User: The target is an antibiotic biosynthesis monooxygenase from a Chloroflexota bacterium, possibly just one domain of it. Its sequence is: MKSSVAEGLYMAEHASIVRLTRFQPASGKRDELIRRLVDGAEGIRELEGCFGAQICTVRENPDVIVAISRWASQAAVDNFLRTTEAQRAEVAKLTATPPSVEHLISAT
The starting binder is a nanobody, numbered straight along the chain: QVQLVESGGGLVQAEGSLRLSCLVSGDVENFNVIGWYRQAPGKQREFVARIVFDVVKTYADSVRGRFTISKDNSKKTLYLQMGSLQPEDTAVYYCRLGSRGDYWGQGTQVTVSS

Co-folded model of the target and the binder:
């Protein structure tokens, strides 16, 4: 009974999987990390099965950068991972700790 | 400043072939998305083909199997090999680079006579 954004997502074209990655930039690397992620998101949006990609900063914790991408299926995510392996390895060099990843599945 | 210059267009008979080139000059931040679009008279510009992350090639359904996109990173050149051309392929063909926004060439005319 909670009418929600989740219901709107099902009534409109929506992602089966949302991939959320949190990054902590290495000292002095924040601007470069953001630039690399934004450039990557431009390419990710062109991949089959991607409904969107966005790079965000976190208001409550400005040292954290979040990448959010929305995917039609696990197959689309798997292709993204295979396609971007080298780029993701270069991005990881700009981080203080390994990026944390969550794959979110619609609760309904 | 980034420039994209297309070449290789021209007049060709139906069922013929052409190879288009797009030379990218200037300092670009990345080449993650590069491709071809076309615009026929009186129609909206439409997608033809693109390469993403140097490896993923995607084609419009109308050209799949007839056109092949490729690039040579050492020459900063994008190619479109067009085969089995039909009059419906007549258009101005544009190169596009998606790097911090969009860069477009000025286009090269392809005319396919029946």
């Amino acid at each position: 009974m909670k009418s929600s954004v989740a219901e709107g997502l099902y009534m409109a074209e929506h992602a089966s999987i949302v991939r959320l990655t949190r990054f902590q930039p290495a000292s002095g690397k924040r601007d470069e990390l953001i630039r690399r992620l934004v450039d990557g998101a431009e390419g990710i949006r062109e991949l089959e099965g991607c409904f969107g990609a966005q790079i965000c900063t976190v208001r409550e914790n400005p040292d954290v950068i979040v990448a959010i991408s929305r995917w039609a299926s696990q197959a689309a995510v798997d292709n993204f991972l295979r396609t971007t392996e080298a780029q993701r390895a270069e991005v990881a060099k700009l981080t203080a700790t390994p990026p944390s990843v969550e794959h979110l599945i619609s609760a309904t | 400043q980034v420039q994209l210059v297309e070449s290789g267009g021209g007049l060709v008979q139906a069922e013929g072939s052409l190879r288009l080139s797009c030379l990218v000059s200037g300092d670009v931040e990345n080449f993650n998305v590069i491709g071809w679009y076309r615009q026929a008279p009186g129609k909206q510009r439409e997608f033809v083909a693109r390469i993403v992350f140097d490896v993923v090639k995607t084609y419009a359904d109308s050209v799949r199997g007839r056109f092949t996109i490729s690039k040579d990173n050492s020459k900063k050149t994008l190619y479109l090999q067009m085969g089995s051309l039909q009059p419906e392929d007549t258009a101005v063909y544009y190169c596009r680079l998606g790097s911090r926004g969009d860069y477009w060439g000025q286009g090269t005319q392809v005319t396919v006579s029946s």
How does this starting design sit on the target?

Advisor: Everything here is a computer prediction: the structures and the binding outcomes come from a model's view of the interface, not from experiment. In that model, the nanobody's three loops cover two helices and a nearby loop of the target. One part of the site is acidic, with target residues D39, E42 and E46. Binder R50 (CDR2) and R96 (CDR3) form salt bridges with E46, and R100 (CDR3) forms one with D39, though it also lies near the like-charged R35. In CDR1, N30 and N32 hydrogen-bond to D39, while E29 sits close to that same acid. The other part is less charged: F53 (CDR2) packs against G43, I44, L47, T83, T84 and Q87. V33, V52 and V56 fill in around it.

User: True or false: V to I at position 33 together with F to L at position 53 makes the starting design a weaker binder of the target.

Advisor: True, it is predicted to become weaker. V33 (CDR1) packs on target E46, and F53 has the broad contact just described. With both mutations the model finds no placement it trusts, so new contacts can't be read. Leucine lacks phenylalanine's flat ring, which may matter in that pocket, but the pair doesn't separate the two effects. The starting design stays the best design so far.

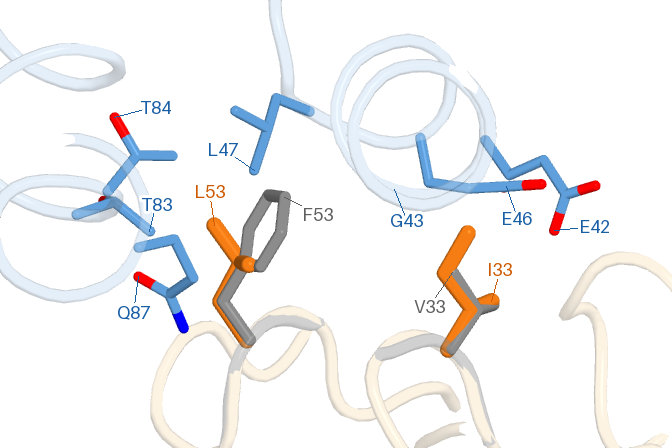
V33I and F53L laid onto the earlier design's pose, near target E42, G43, E46, L47, T83, T84 and Q87; old side chains are gray, new ones orange and target residues blue. Here and below, any dashes link polar atoms that lie close in one sampled model; the text counts only contacts that most of the models share.

User: How would V to N at position 33 plus V to S at position 52 change the interaction with the target?

Advisor: The prediction is that they would weaken it. V33 rests on E46, and V52 (CDR2) on G43 and E46. Both replacements are polar, so a likely cost is lost greasy packing, though the model's uncertain pose leaves that unconfirmed. The starting design is kept.

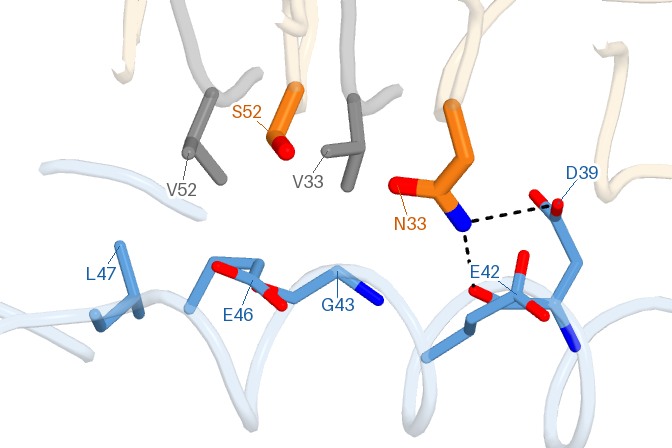
V33N and V52S beside target D39, E42, G43, E46 and L47.

User: Is binding to the target diminished in the candidate with V to F at position 55 and G to A at position 101?

Advisor: Yes, it is predicted to be diminished. In the starting design these are edge positions: V55 (CDR2) only grazes target T83, and G101 (CDR3) makes slight contact with E42. Both side chains grow, which may crowd the edge, but no reliable pose shows where they go. Neither mutation can be singled out, and neither is carried forward.

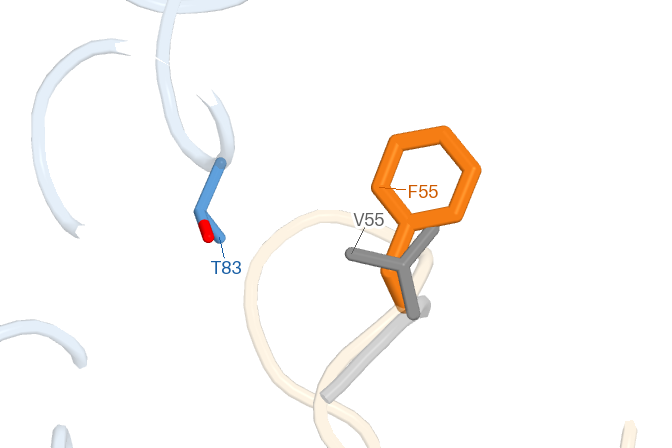
V55F beside target T83.

User: Should I expect N to H at position 30 and V to Q at position 52 to leave binding intact, or change it?

Advisor: Change it, for the worse, by the model's estimate. N30 (CDR1) hydrogen-bonds to target D39 and packs against it, while V52 covers G43 and E46. Glutamine is longer and polar where valine is compact and greasy, a plausible part of the loss. The model can't place this candidate confidently either, so the starting design remains the best so far.

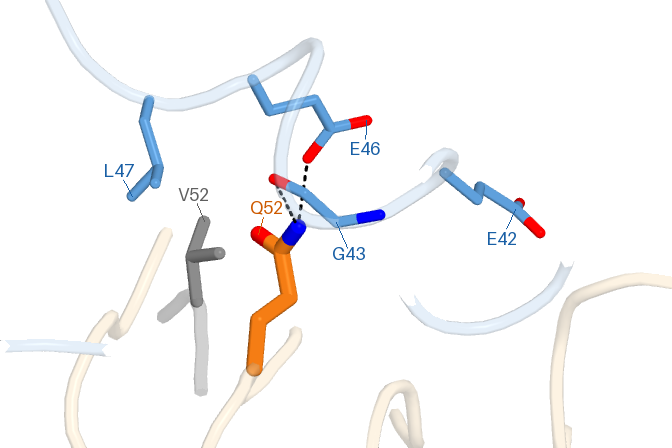
V52Q beside target E42, G43, E46 and L47.

User: Should I expect N to Y at position 32 to boost binding?

Advisor: Yes, a large boost is predicted. N32 (CDR1) uses its side chain to hydrogen-bond to the backbone of target D39. Y32 gives that up and instead packs across D39, G40 and Q87. R100 also loses its backbone hydrogen bond to E42, yet the candidate still comes out far ahead. As this is a single mutation, the gain belongs to it, probably because the large aromatic ring covers more surface. Y32 is carried forward in the new best design.

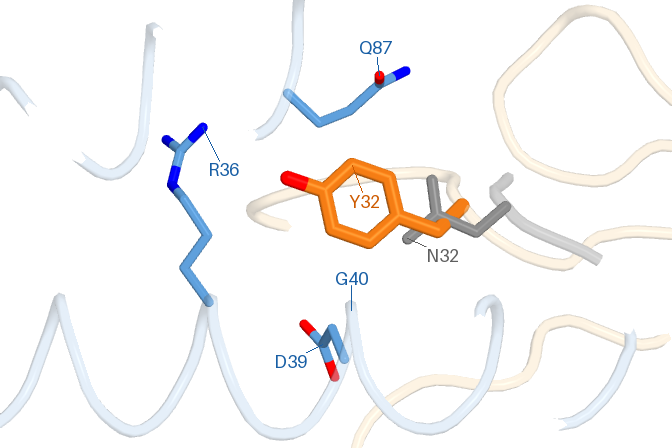
N32Y beside target R36, D39, G40 and Q87.

User: True or false: adding G to L at position 98 and S to Y at position 99 to the best design so far makes it a weaker binder.

Advisor: False; it is predicted to become stronger. Both sit in CDR3. G98 has only a glancing contact with target E42, whereas L98 packs on it. S99 gives up a hydrogen bond to D39, and Y99 merely skims D39 and E42. Elsewhere, R100 regains its backbone hydrogen bond to E42, while N30 loses its bond to D39 and V33 its packing on E42. The new leucine contact may help, but the pair isn't separated. Both mutations are carried forward.

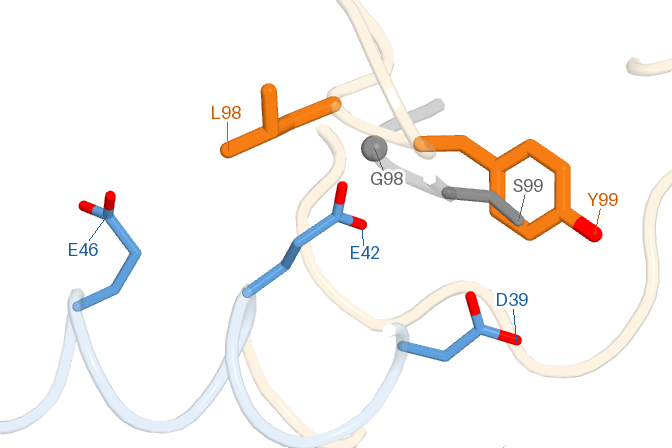
G98L and S99Y beside target D39, E42 and E46.

User: How would V to Y at position 33 with R to W at position 100 change the interaction?

Advisor: It would weaken it, and the predicted drop is large. V33 packs on target E46. R100 pairs with D39 and makes a backbone hydrogen bond to E42, despite lying near R35. Tryptophan is uncharged, so it can't replace the salt bridge to D39, a likely part of the harm. The pose is too uncertain to say more, and the best design so far is unchanged.

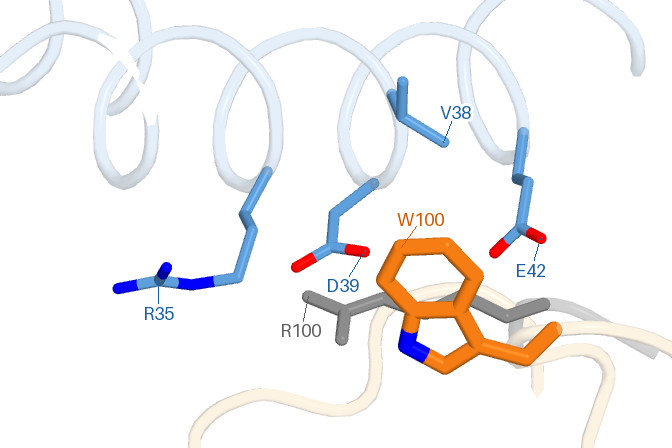
R100W laid onto the earlier design's pose, near target R35, V38, D39 and E42.

User: Is binding diminished in the candidate with V to I at position 52 and T to E at position 58?

Advisor: No; it is predicted to be enhanced. V52 packs on target G43 and E46, while the slightly larger I52 packs on E46 and L47. Position 58, also in CDR2, has no steady target contact before or after. Around them, N30 regains its hydrogen bond to D39, R50's side chain adds one to the backbone of E46, and V55 now packs on T83. Isoleucine's extra bulk may help, though E58's share is unknown. Both mutations join the best design.

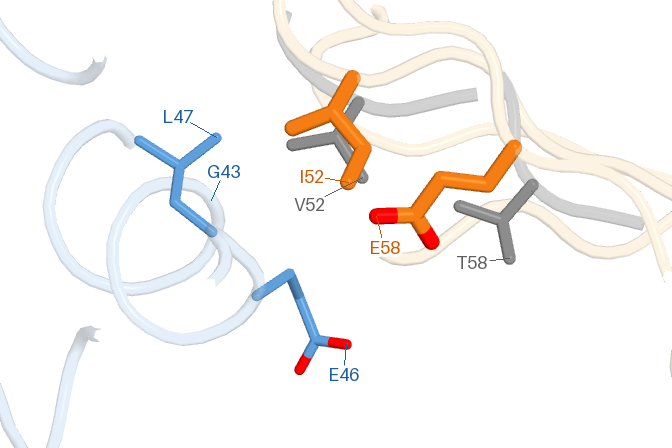
V52I and T58E, with target G43, E46 and L47.

User: Should I expect I to V at position 52 plus Y to W at position 99 to leave binding intact, or change it?

Advisor: Change it, much for the worse, in the model's view. I52 packs on target E46 and L47; V52 keeps only L47. W99 skims D39 and E42 just as Y99 does. N30 also loses its hydrogen bond to D39, and F53 its packing on G40. The smaller valine may fill the site less well, but the two mutations arrive together. Neither is kept.

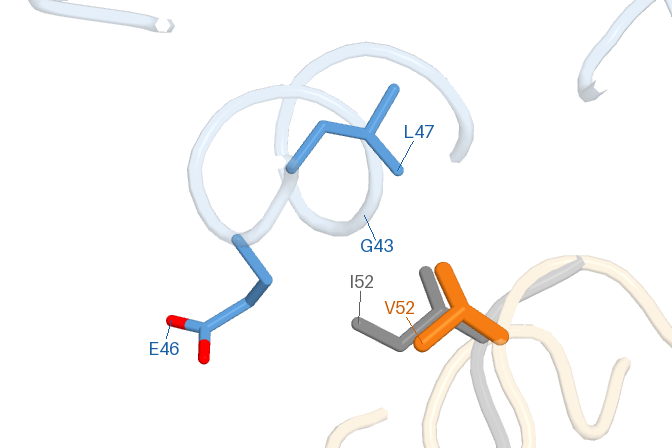
I52V beside target G43, E46 and L47.

User: Should I expect Y to E at position 32 and V to I at position 56 to boost binding?

Advisor: No, expect a steep decline, according to the prediction. Y32 packs on target D39, G40 and Q87, and V56 (CDR2) on T83. Glutamate would bring a negative charge towards the acidic D39, a likely source of repulsion. No dependable pose emerges to test this, and V56I's part is unresolved. The best design so far keeps Y32 and V56.

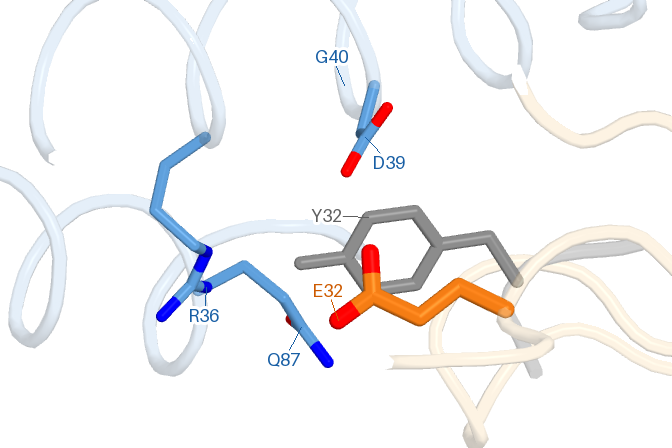
Y32E beside target R36, D39, G40 and Q87.

User: True or false: R to Q at position 50 and F to Y at position 53 make a weaker binder.

Advisor: True, and much weaker by prediction. R50's side chain forms a salt bridge with target E46 and hydrogen-bonds to its backbone. F53 packs on G40, G43, I44, L47, T83, T84 and Q87. Glutamine has no charge to pair with E46, which probably hurts, but tyrosine's added hydroxyl could matter as well. With the pose unresolved, the blame can't be divided. The best design is unchanged.

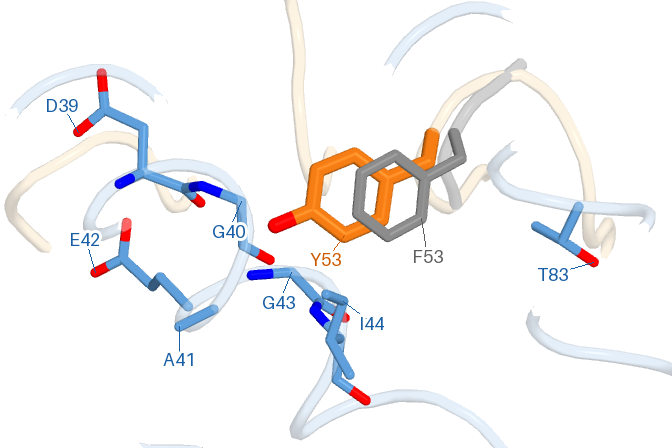
F53Y laid onto the earlier design's pose, near target D39, G40, A41, E42, G43, I44 and T83.

User: How would R to E at position 50 with I to V at position 52 change the interaction?

Advisor: It would weaken it, again by a large predicted margin. R50 holds target E46 through opposite charge, and I52 packs on E46 and L47. E50 would set acid against acid, so repulsion is the likely problem, although I52V may contribute. The model offers no firm pose. Neither mutation is carried forward.

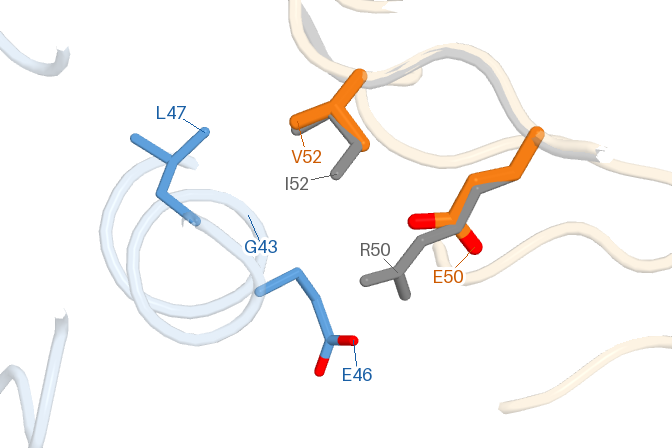
R50E and I52V laid onto the earlier design's pose, near target G43, E46 and L47.

User: Is binding diminished in the candidate with R to S at position 100?

Advisor: Yes, it is predicted to be diminished, though less drastically than in the last few candidates. S100 keeps the backbone hydrogen bond to target E42 but loses the salt bridge with D39 and the packing on R35. V55 also loses its packing on T83, and G101 its backbone hydrogen bond to E42. Here the mutation stands alone, and losing the positive charge beside D39 is the likeliest reason. R100 stays.

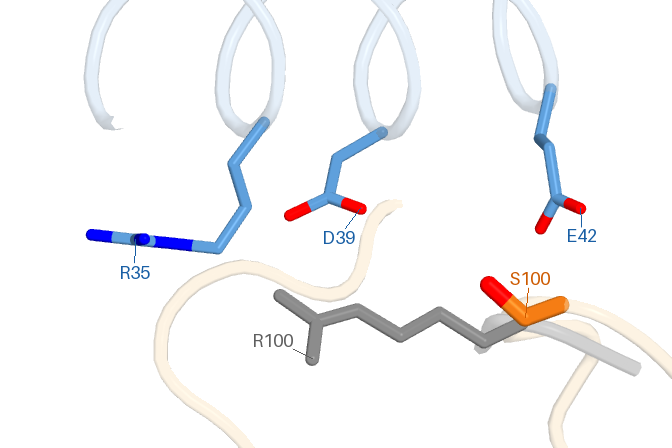
R100S beside target R35, D39 and E42.

User: Should I expect L to R at position 98 to leave binding intact, or change it?

Advisor: Change it, sharply for the worse, the model predicts. L98 packs on target E42 and E46. R98 makes a salt bridge with E46 instead, and N30 adds packing on D39. However, R50 loses its hydrogen bond to the backbone of E46, and G101 its backbone bond to E42. The new charge pair apparently doesn't repay the lost packing and bonds. L98 stays in the best design.

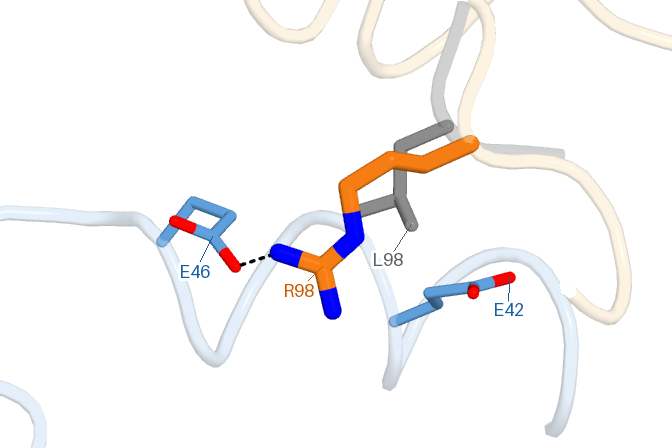
L98R beside target E42 and E46.

User: Should I expect V to Q at position 55 to boost binding?

Advisor: No, expect essentially no change in predicted binding. V55 packs on target T83, and Q55 does too. With that one contact preserved, the edge of CDR2 seems to accept a polar side chain. The best design so far keeps V55.

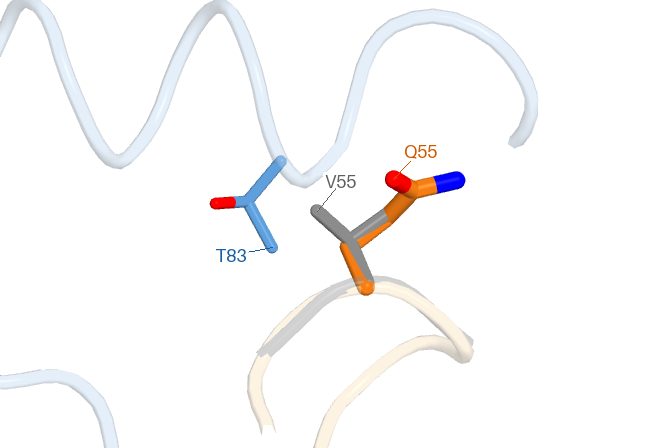
V55Q beside target T83.

User: True or false: L to H at position 98 makes the binder a weaker binder.

Advisor: True, and the predicted loss is large. L98 packs on target E42 and E46, while H98 just brushes E42. I52 gains packing on G43, and N30 trades its hydrogen bond to D39 for packing there. R100 loses its packing on R35, and G101 its backbone hydrogen bond to E42. Histidine is more polar than leucine, which probably suits this packing spot less well. L98 is retained.

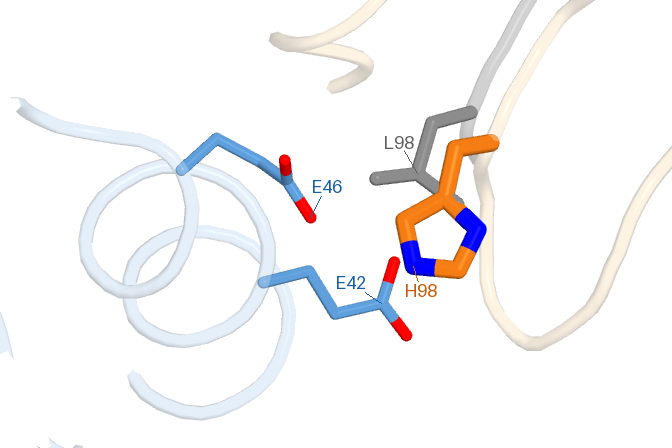
L98H beside target E42 and E46.

User: How would F to M at position 31 together with V to T at position 55 change the interaction?

Advisor: It would strengthen it, by prediction. The contacts don't explain why: position 31 (CDR1) has no steady target contact before or after, and T55 touches T83 more lightly than V55 does. The pair can't be split into separate effects. Both mutations are carried forward.

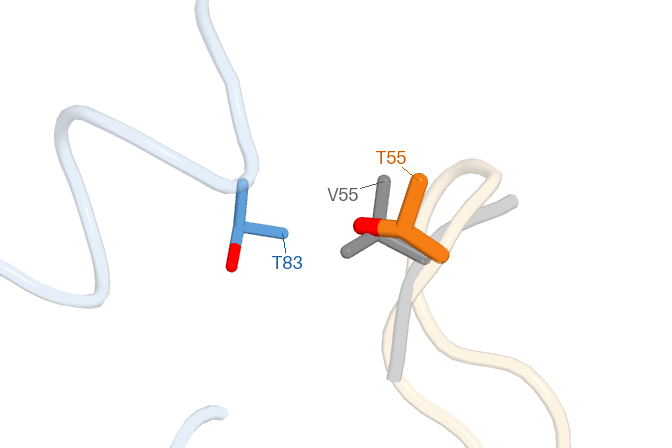
V55T beside target T83.

User: Which design ends up best overall, and what does it teach about this target?

Advisor: The best is that last candidate, which carries F31M, N32Y, V52I, V55T, T58E, G98L and S99Y. Its predicted binding is far stronger than the starting design's, and its modelled interface is confident. Its sequence is: QVQLVESGGGLVQAEGSLRLSCLVSGDVENMYVIGWYRQAPGKQREFVARIIFDTVKEYADSVRGRFTISKDNSKKTLYLQMGSLQPEDTAVYYCRLLYRGDYWGQGTQVTVSS

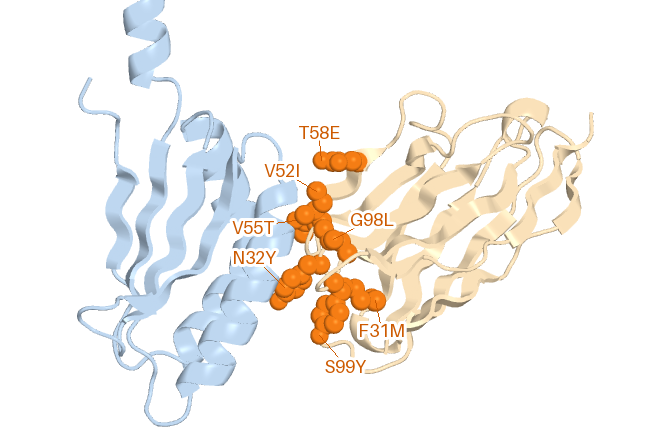
The whole final complex, with the target pale blue, the binder pale orange and the side chains that differ from the start shown as orange spheres.

The predictions favor a binder that answers this target's acids with positive charge and covers the surface between them with aromatic and greasy side chains. R100 is best kept as arginine beside D39: serine alone weakens predicted binding. R50 probably plays the same role at E46, though its replacements were only tried alongside other mutations. Position 32 wants a large aromatic; tyrosine alone brings a large predicted gain, while glutamate appears in a much weaker pair. Position 98 favors leucine, since arginine and histidine each cost a lot on their own.

Other lessons are less certain because mutations came together. F53 looks best left as phenylalanine in its pocket, and V33 as valine. Position 52 seems to want a greasy side chain, with isoleucine favored over valine. N30 is worth keeping for its bond to D39. Position 55 is more forgiving: glutamine is neutral and threonine belongs to an improved pair, but phenylalanine appears in a weaker one.

What to avoid, then, is acidic side chains facing D39 or E46, polar ones at position 52, and giving up leucine at 98 for one more charge pair.